The target was the UBC core domain of the probable ubiquitin-conjugating enzyme E2 R521 from Acanthamoeba polyphaga mimivirus. Its site comprised an exposed strand edge flanked by helices and loops.

Target sequence: AISRELLSHSKNLPVEYGSSIYYRYSPENIRYHEFIITGPEDSPYDSGCFHFRMYNPSAYPNTSPFVSMTTTGHGSVRFNPNLYADGKVCLSILGTWRGQAGESWIPGVSSMLQVMISIQSLVLISEPYFNEPGYESSRGTDKGNKLSTEYNQKVRFNCMKWAM

Starting binder, 82 residues: MKVTTEKKEYNGKIYYQITILIDESGEDPLTASVAPISEKDILIVINFFAKDKAKYIPEVTQKLEKAIDKLQDSDPDYFFKN

The binder's fourth strand paired with target Ile21, Tyr23 and Tyr25. Its sheet covered target Leu13 and Pro14, and its first helix lay against target Leu113 and Ile117. All structures and binding changes described here were computed from a model, not measured.

## Round 1: Tyr15Phe, Ile37His, Pro58Arg

Binder Tyr15 lay against target Leu13 and Pro14, loop residue Ile37 against target His9 and Arg24, and helical Pro58 against target Glu103. In simulations, the triple variant bound far less favorably than the starting design and was dropped. It could not be placed reliably, so no contact or single edit explained the loss.

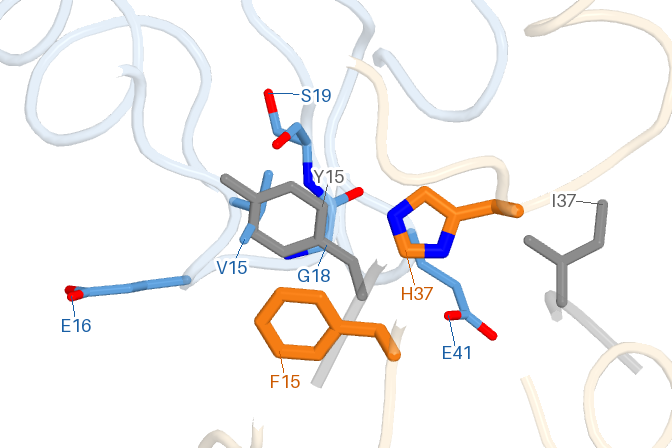
Ile37His and Tyr15Phe, with the old binder overlaid on the new pose, showing old side chains in gray, new ones in orange, and target Val15, Glu16 and Glu41 in blue. In every panel, a dashed line is a polar contact in that particular model; a bond that most other predictions lack is treated as absent in the text.

## Round 2: Thr61Ser

In the binder's first helix, Thr61 touched target Leu113 and Gln114. The variant was predicted to bind more strongly and became the best design so far. Serine kept only the Gln114 contact. Losing threonine's methyl group may have eased the helix's fit.

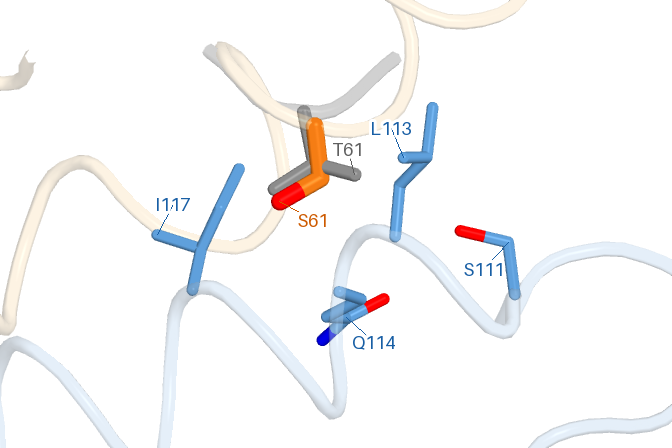
Thr61Ser beside target Ser111, Leu113, Gln114 and Ile117.

## Round 3: Phe48Trp, Pro76Lys, Tyr78Phe

Binder Phe48, on the fourth strand, rested on target Ile117, while Pro76 and Tyr78, in the binder's second helix, made no lasting contact. The variant's predicted hold was far weaker, and it was discarded. No dependable pose emerged. Tryptophan may have been too bulky, but its effect was not isolated.

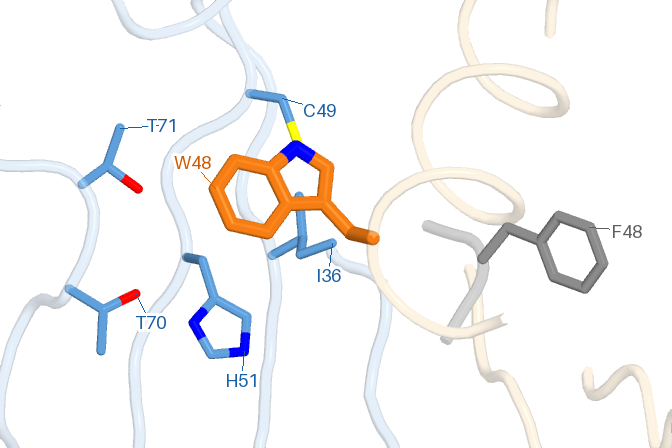
Phe48Trp, with the old binder overlaid on the new pose, near target Ile36, Cys49 and His51.

## Round 4: Leu64His

Leu64, in the binder's first helix, leaned on target Leu113. The model indicated severely impaired binding, so leucine stayed. The variant had no trustworthy pose, perhaps because a polar ring was a poor substitute in a hydrophobic contact between leucines.

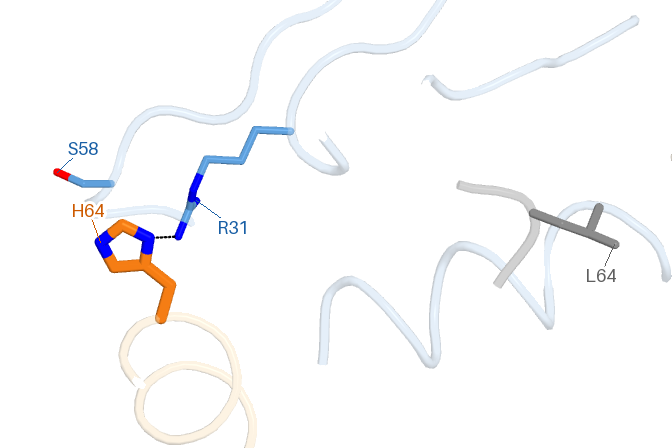
Leu64His, with the old binder overlaid on the new pose, near target Arg31 and Ser58.

## Round 5: Asp41Tyr, Lys53Gln, Leu64Glu

In the binder's loops, Asp41 touched target Arg24 and hydrogen-bonded to Ser26, and Lys53 met target Ser121. Binder Leu64 lay against target Leu113. Simulated binding was far less favorable than for the best design so far, and nothing was kept. The pose was uncertain. Charge at position 64 was a plausible cause, given the histidine result, though the other edits could have contributed.

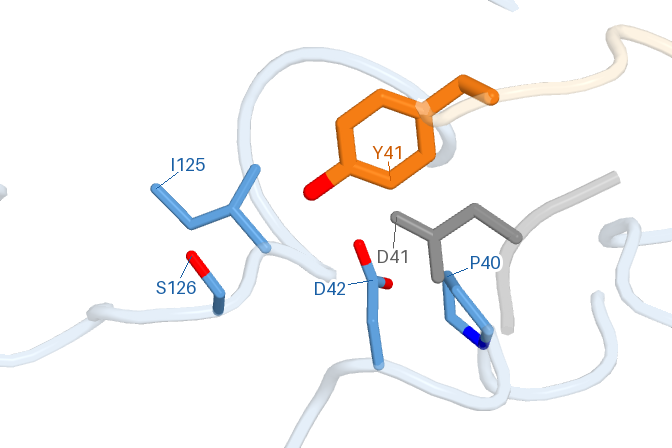
Asp41Tyr, with the old binder overlaid on the new pose, near target Pro40, Asp42 and Ile125.

## Round 6: Tyr10Ser

Tyr10, on the binder's first strand, covered target Asn12, Leu13 and Pro14. The variant was predicted to bind less strongly and was set aside. Serine only grazed Asn12 and Pro14, and binder Ser33 and Val45 lost touch with target Leu13. New contacts from binder Phe48 and Phe49 apparently could not replace the ring's broad surface.

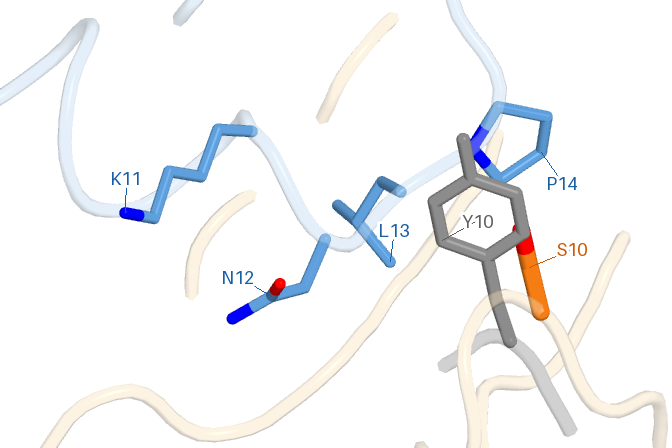
Tyr10Ser beside target Lys11, Asn12, Leu13 and Pro14.

## Round 7: Ser33Arg

Ser33, on the binder's third strand, touched target Leu13. With arginine, the computed hold was slightly stronger, and the edit joined Thr61Ser in the best design so far. Arginine lay along target Leu13 and Pro14 and formed a salt bridge with Glu16, suggesting that both length and charge helped. Binder Thr31 and Asn47 also gained hydrogen bonds, to target Glu16 and the Ser19 backbone respectively.

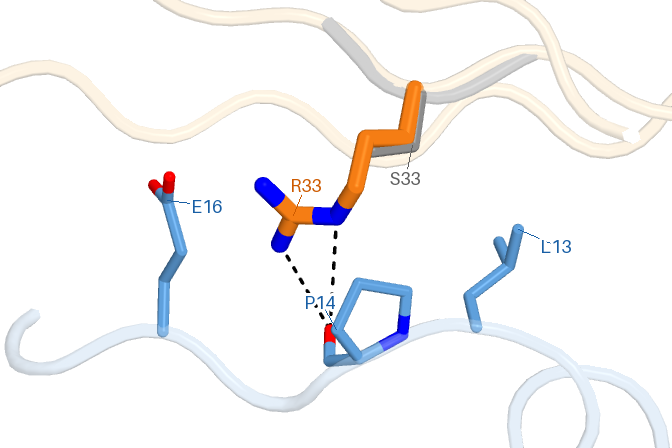
Ser33Arg beside target Leu13, Pro14 and Glu16.

## Round 8: Asn47Ser, Phe48His, Pro58Thr

Binder Asn47 touched target Glu16 and hydrogen-bonded to Ser19 and Ser20, while binder Phe48 and Pro58 met target Ile117 and Glu103 respectively. The model showed essentially unaltered binding, and the edits were not kept. Ser47 made a backbone hydrogen bond to target Gln120, His48 paired backbones with target Ser19, and Thr58 hydrogen-bonded to target Glu103 and Gln114. These gains may have offset losses around target Glu16.

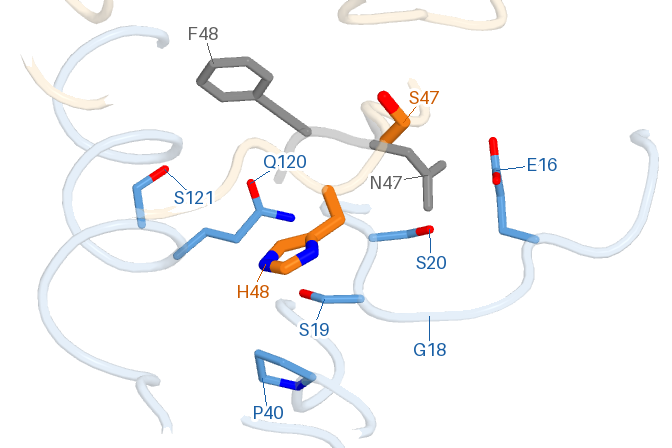
Asn47Ser and Phe48His near target Glu16, Ser19, Ser20 and Gln120.

## Round 9: Asn11Glu, Lys13His, Leu30Ile

Binder loop residue Asn11 brushed target Lys11. In the binder's sheet, Lys13 rested on target Asn12 and Leu30 grazed target Ile117. The variant was expected to bind less strongly than the best design so far and was dropped. His13 added a hydrogen bond to target Asn12, but Glu11 and Ile30 made no lasting contact. The decline may have reflected binder Leu43 leaving target Leu13 and binder Asn47 losing contacts, though no edit could be singled out.

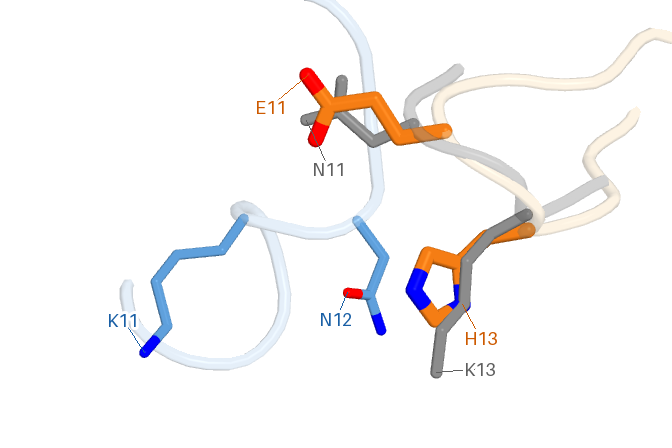
Lys13His and Asn11Glu beside target Lys11 and Asn12.

## Round 10: Thr31Ile

Thr31, on the binder's third strand, hydrogen-bonded to target Glu16. The variant's predicted hold was about the same, and threonine stayed. Isoleucine, lacking a hydroxyl, made no steady contact. The bond was probably dispensable, or was offset by gains at binder Phe48 and Phe49.

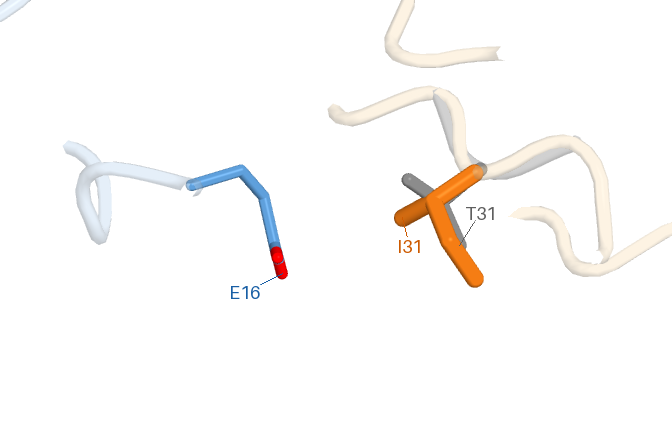
Thr31Ile beside target Glu16.

## Round 11: Asp73Glu

Asp73, in the binder's first helix, had no persistent target contact. In simulations, the variant bound about as favorably as the best design so far and was not adopted. Glutamate also stayed clear of the target, which likely explained why lengthening this acid mattered little.

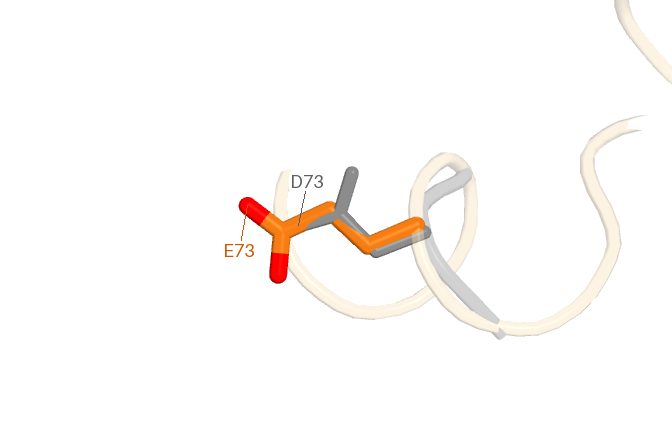
Asp73Glu, with no target residue close enough to draw.

## Round 12: Gln72Leu

Gln72, in the same binder helix, just reached target Tyr25. The variant was predicted to bind about as strongly as the best design so far, which stood. Leucine settled against the tyrosine, but this hydrophobic contact apparently added little by itself.

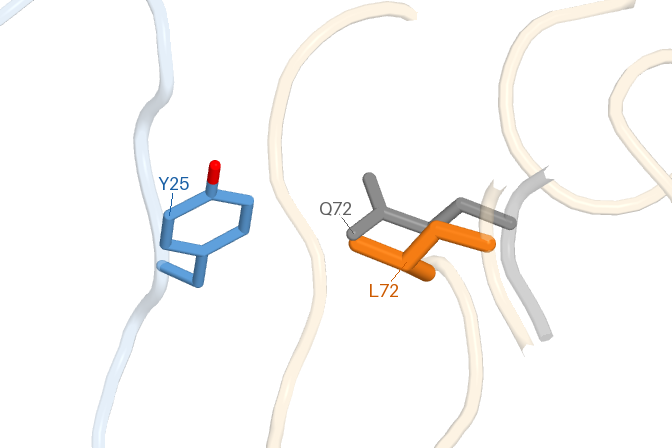
Gln72Leu beside target Tyr25.

## Round 13: Asp23Gly, Pro29Arg, Gln72Leu

Binder Asp23, in a loop, and Pro29, on the third strand, made no steady target contact, while Gln72 skimmed target Tyr25. The computed hold was stronger, and all three edits were carried forward. Leu72 again met the tyrosine, while Gly23 and Arg29 remained off the interface. Binder Leu43, Phe49 and Lys53 gained contacts with target Tyr22, Glu16 and Ser121 respectively. Since Gln72Leu alone had been neutral, one or both other edits probably contributed, perhaps by adjusting the sheet.

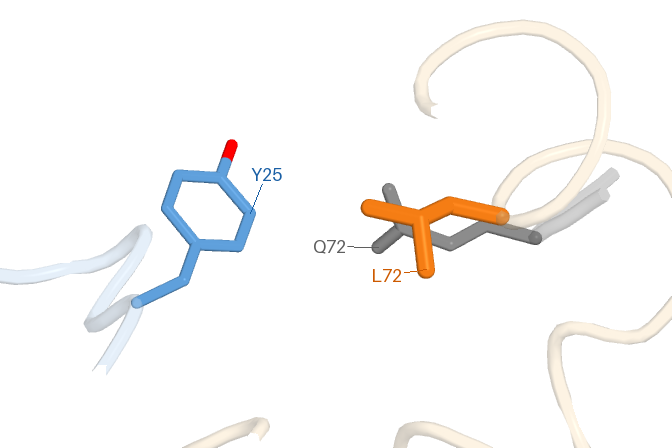
Gln72Leu shown with target Tyr25.

## Round 14: Ile44Leu

Ile44, on the binder's fourth strand, paired backbones with target Tyr23 and lay against Tyr23 and Tyr25. The model showed little change in binding, and isoleucine stayed. Leucine preserved these contacts despite shifts elsewhere, suggesting that either hydrophobic shape fitted.

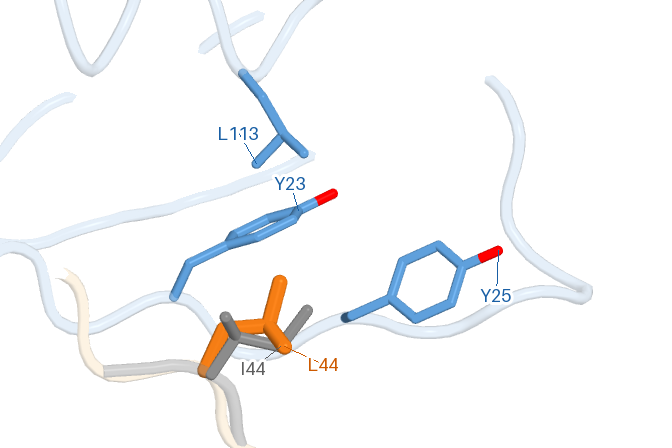
Ile44Leu beside target Tyr23, Tyr25 and Leu113.

## Round 15: Glu65Leu

Glu65, in the binder's first helix, lightly touched target Ser111 and Leu113. In simulations, the variant bound about as favorably as the best design so far and was not kept. Leucine pressed against target Leu113, but lost contacts at binder Ile44, Ile57 and Phe80 may have cancelled the gain.

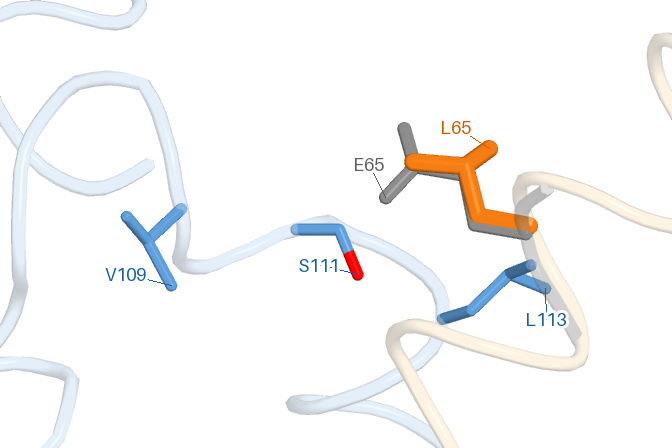
Glu65Leu beside target Val109, Ser111 and Leu113.

## What the predictions favored

The best design overall carried Asp23Gly, Pro29Arg, Ser33Arg, Thr61Ser and Gln72Leu. Its interface was confidently modelled, and its predicted binding was far better than the starting design's.

Final sequence: MKVTTEKKEYNGKIYYQITILIGESGEDRLTARVAPISEKDILIVINFFAKDKAKYIPEVSQKLEKAIDKLLDSDPDYFFKN

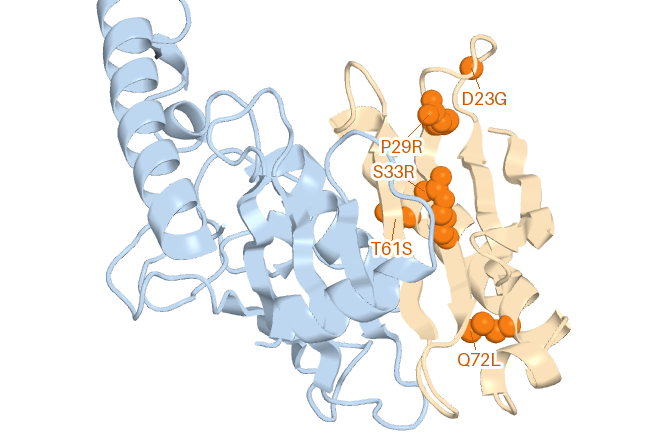
The final complex, with the target pale blue, the binder pale orange and side chains that differ from the start as orange spheres.

The predictions favored a binder that paired with the target's strand edge through positions 42, 44 and 46, with hydrophobic side chains along that stretch. Around target Leu13 and Pro14, they favored a large ring at binder position 10, alongside Tyr15, Leu43 and Val45, and slightly preferred an arginine at 33 that reached target Glu16.

In the binder's first helix, they favored serine over threonine at 61 and leucine at 64 against target Leu113. Leucine at 72 accompanied a gain only together with Gly23 and Arg29, and extra hydrophobic contact at 65 brought none. The clearest things to avoid were shrinking binder Tyr10 to serine and placing a polar or charged side chain at binder position 64.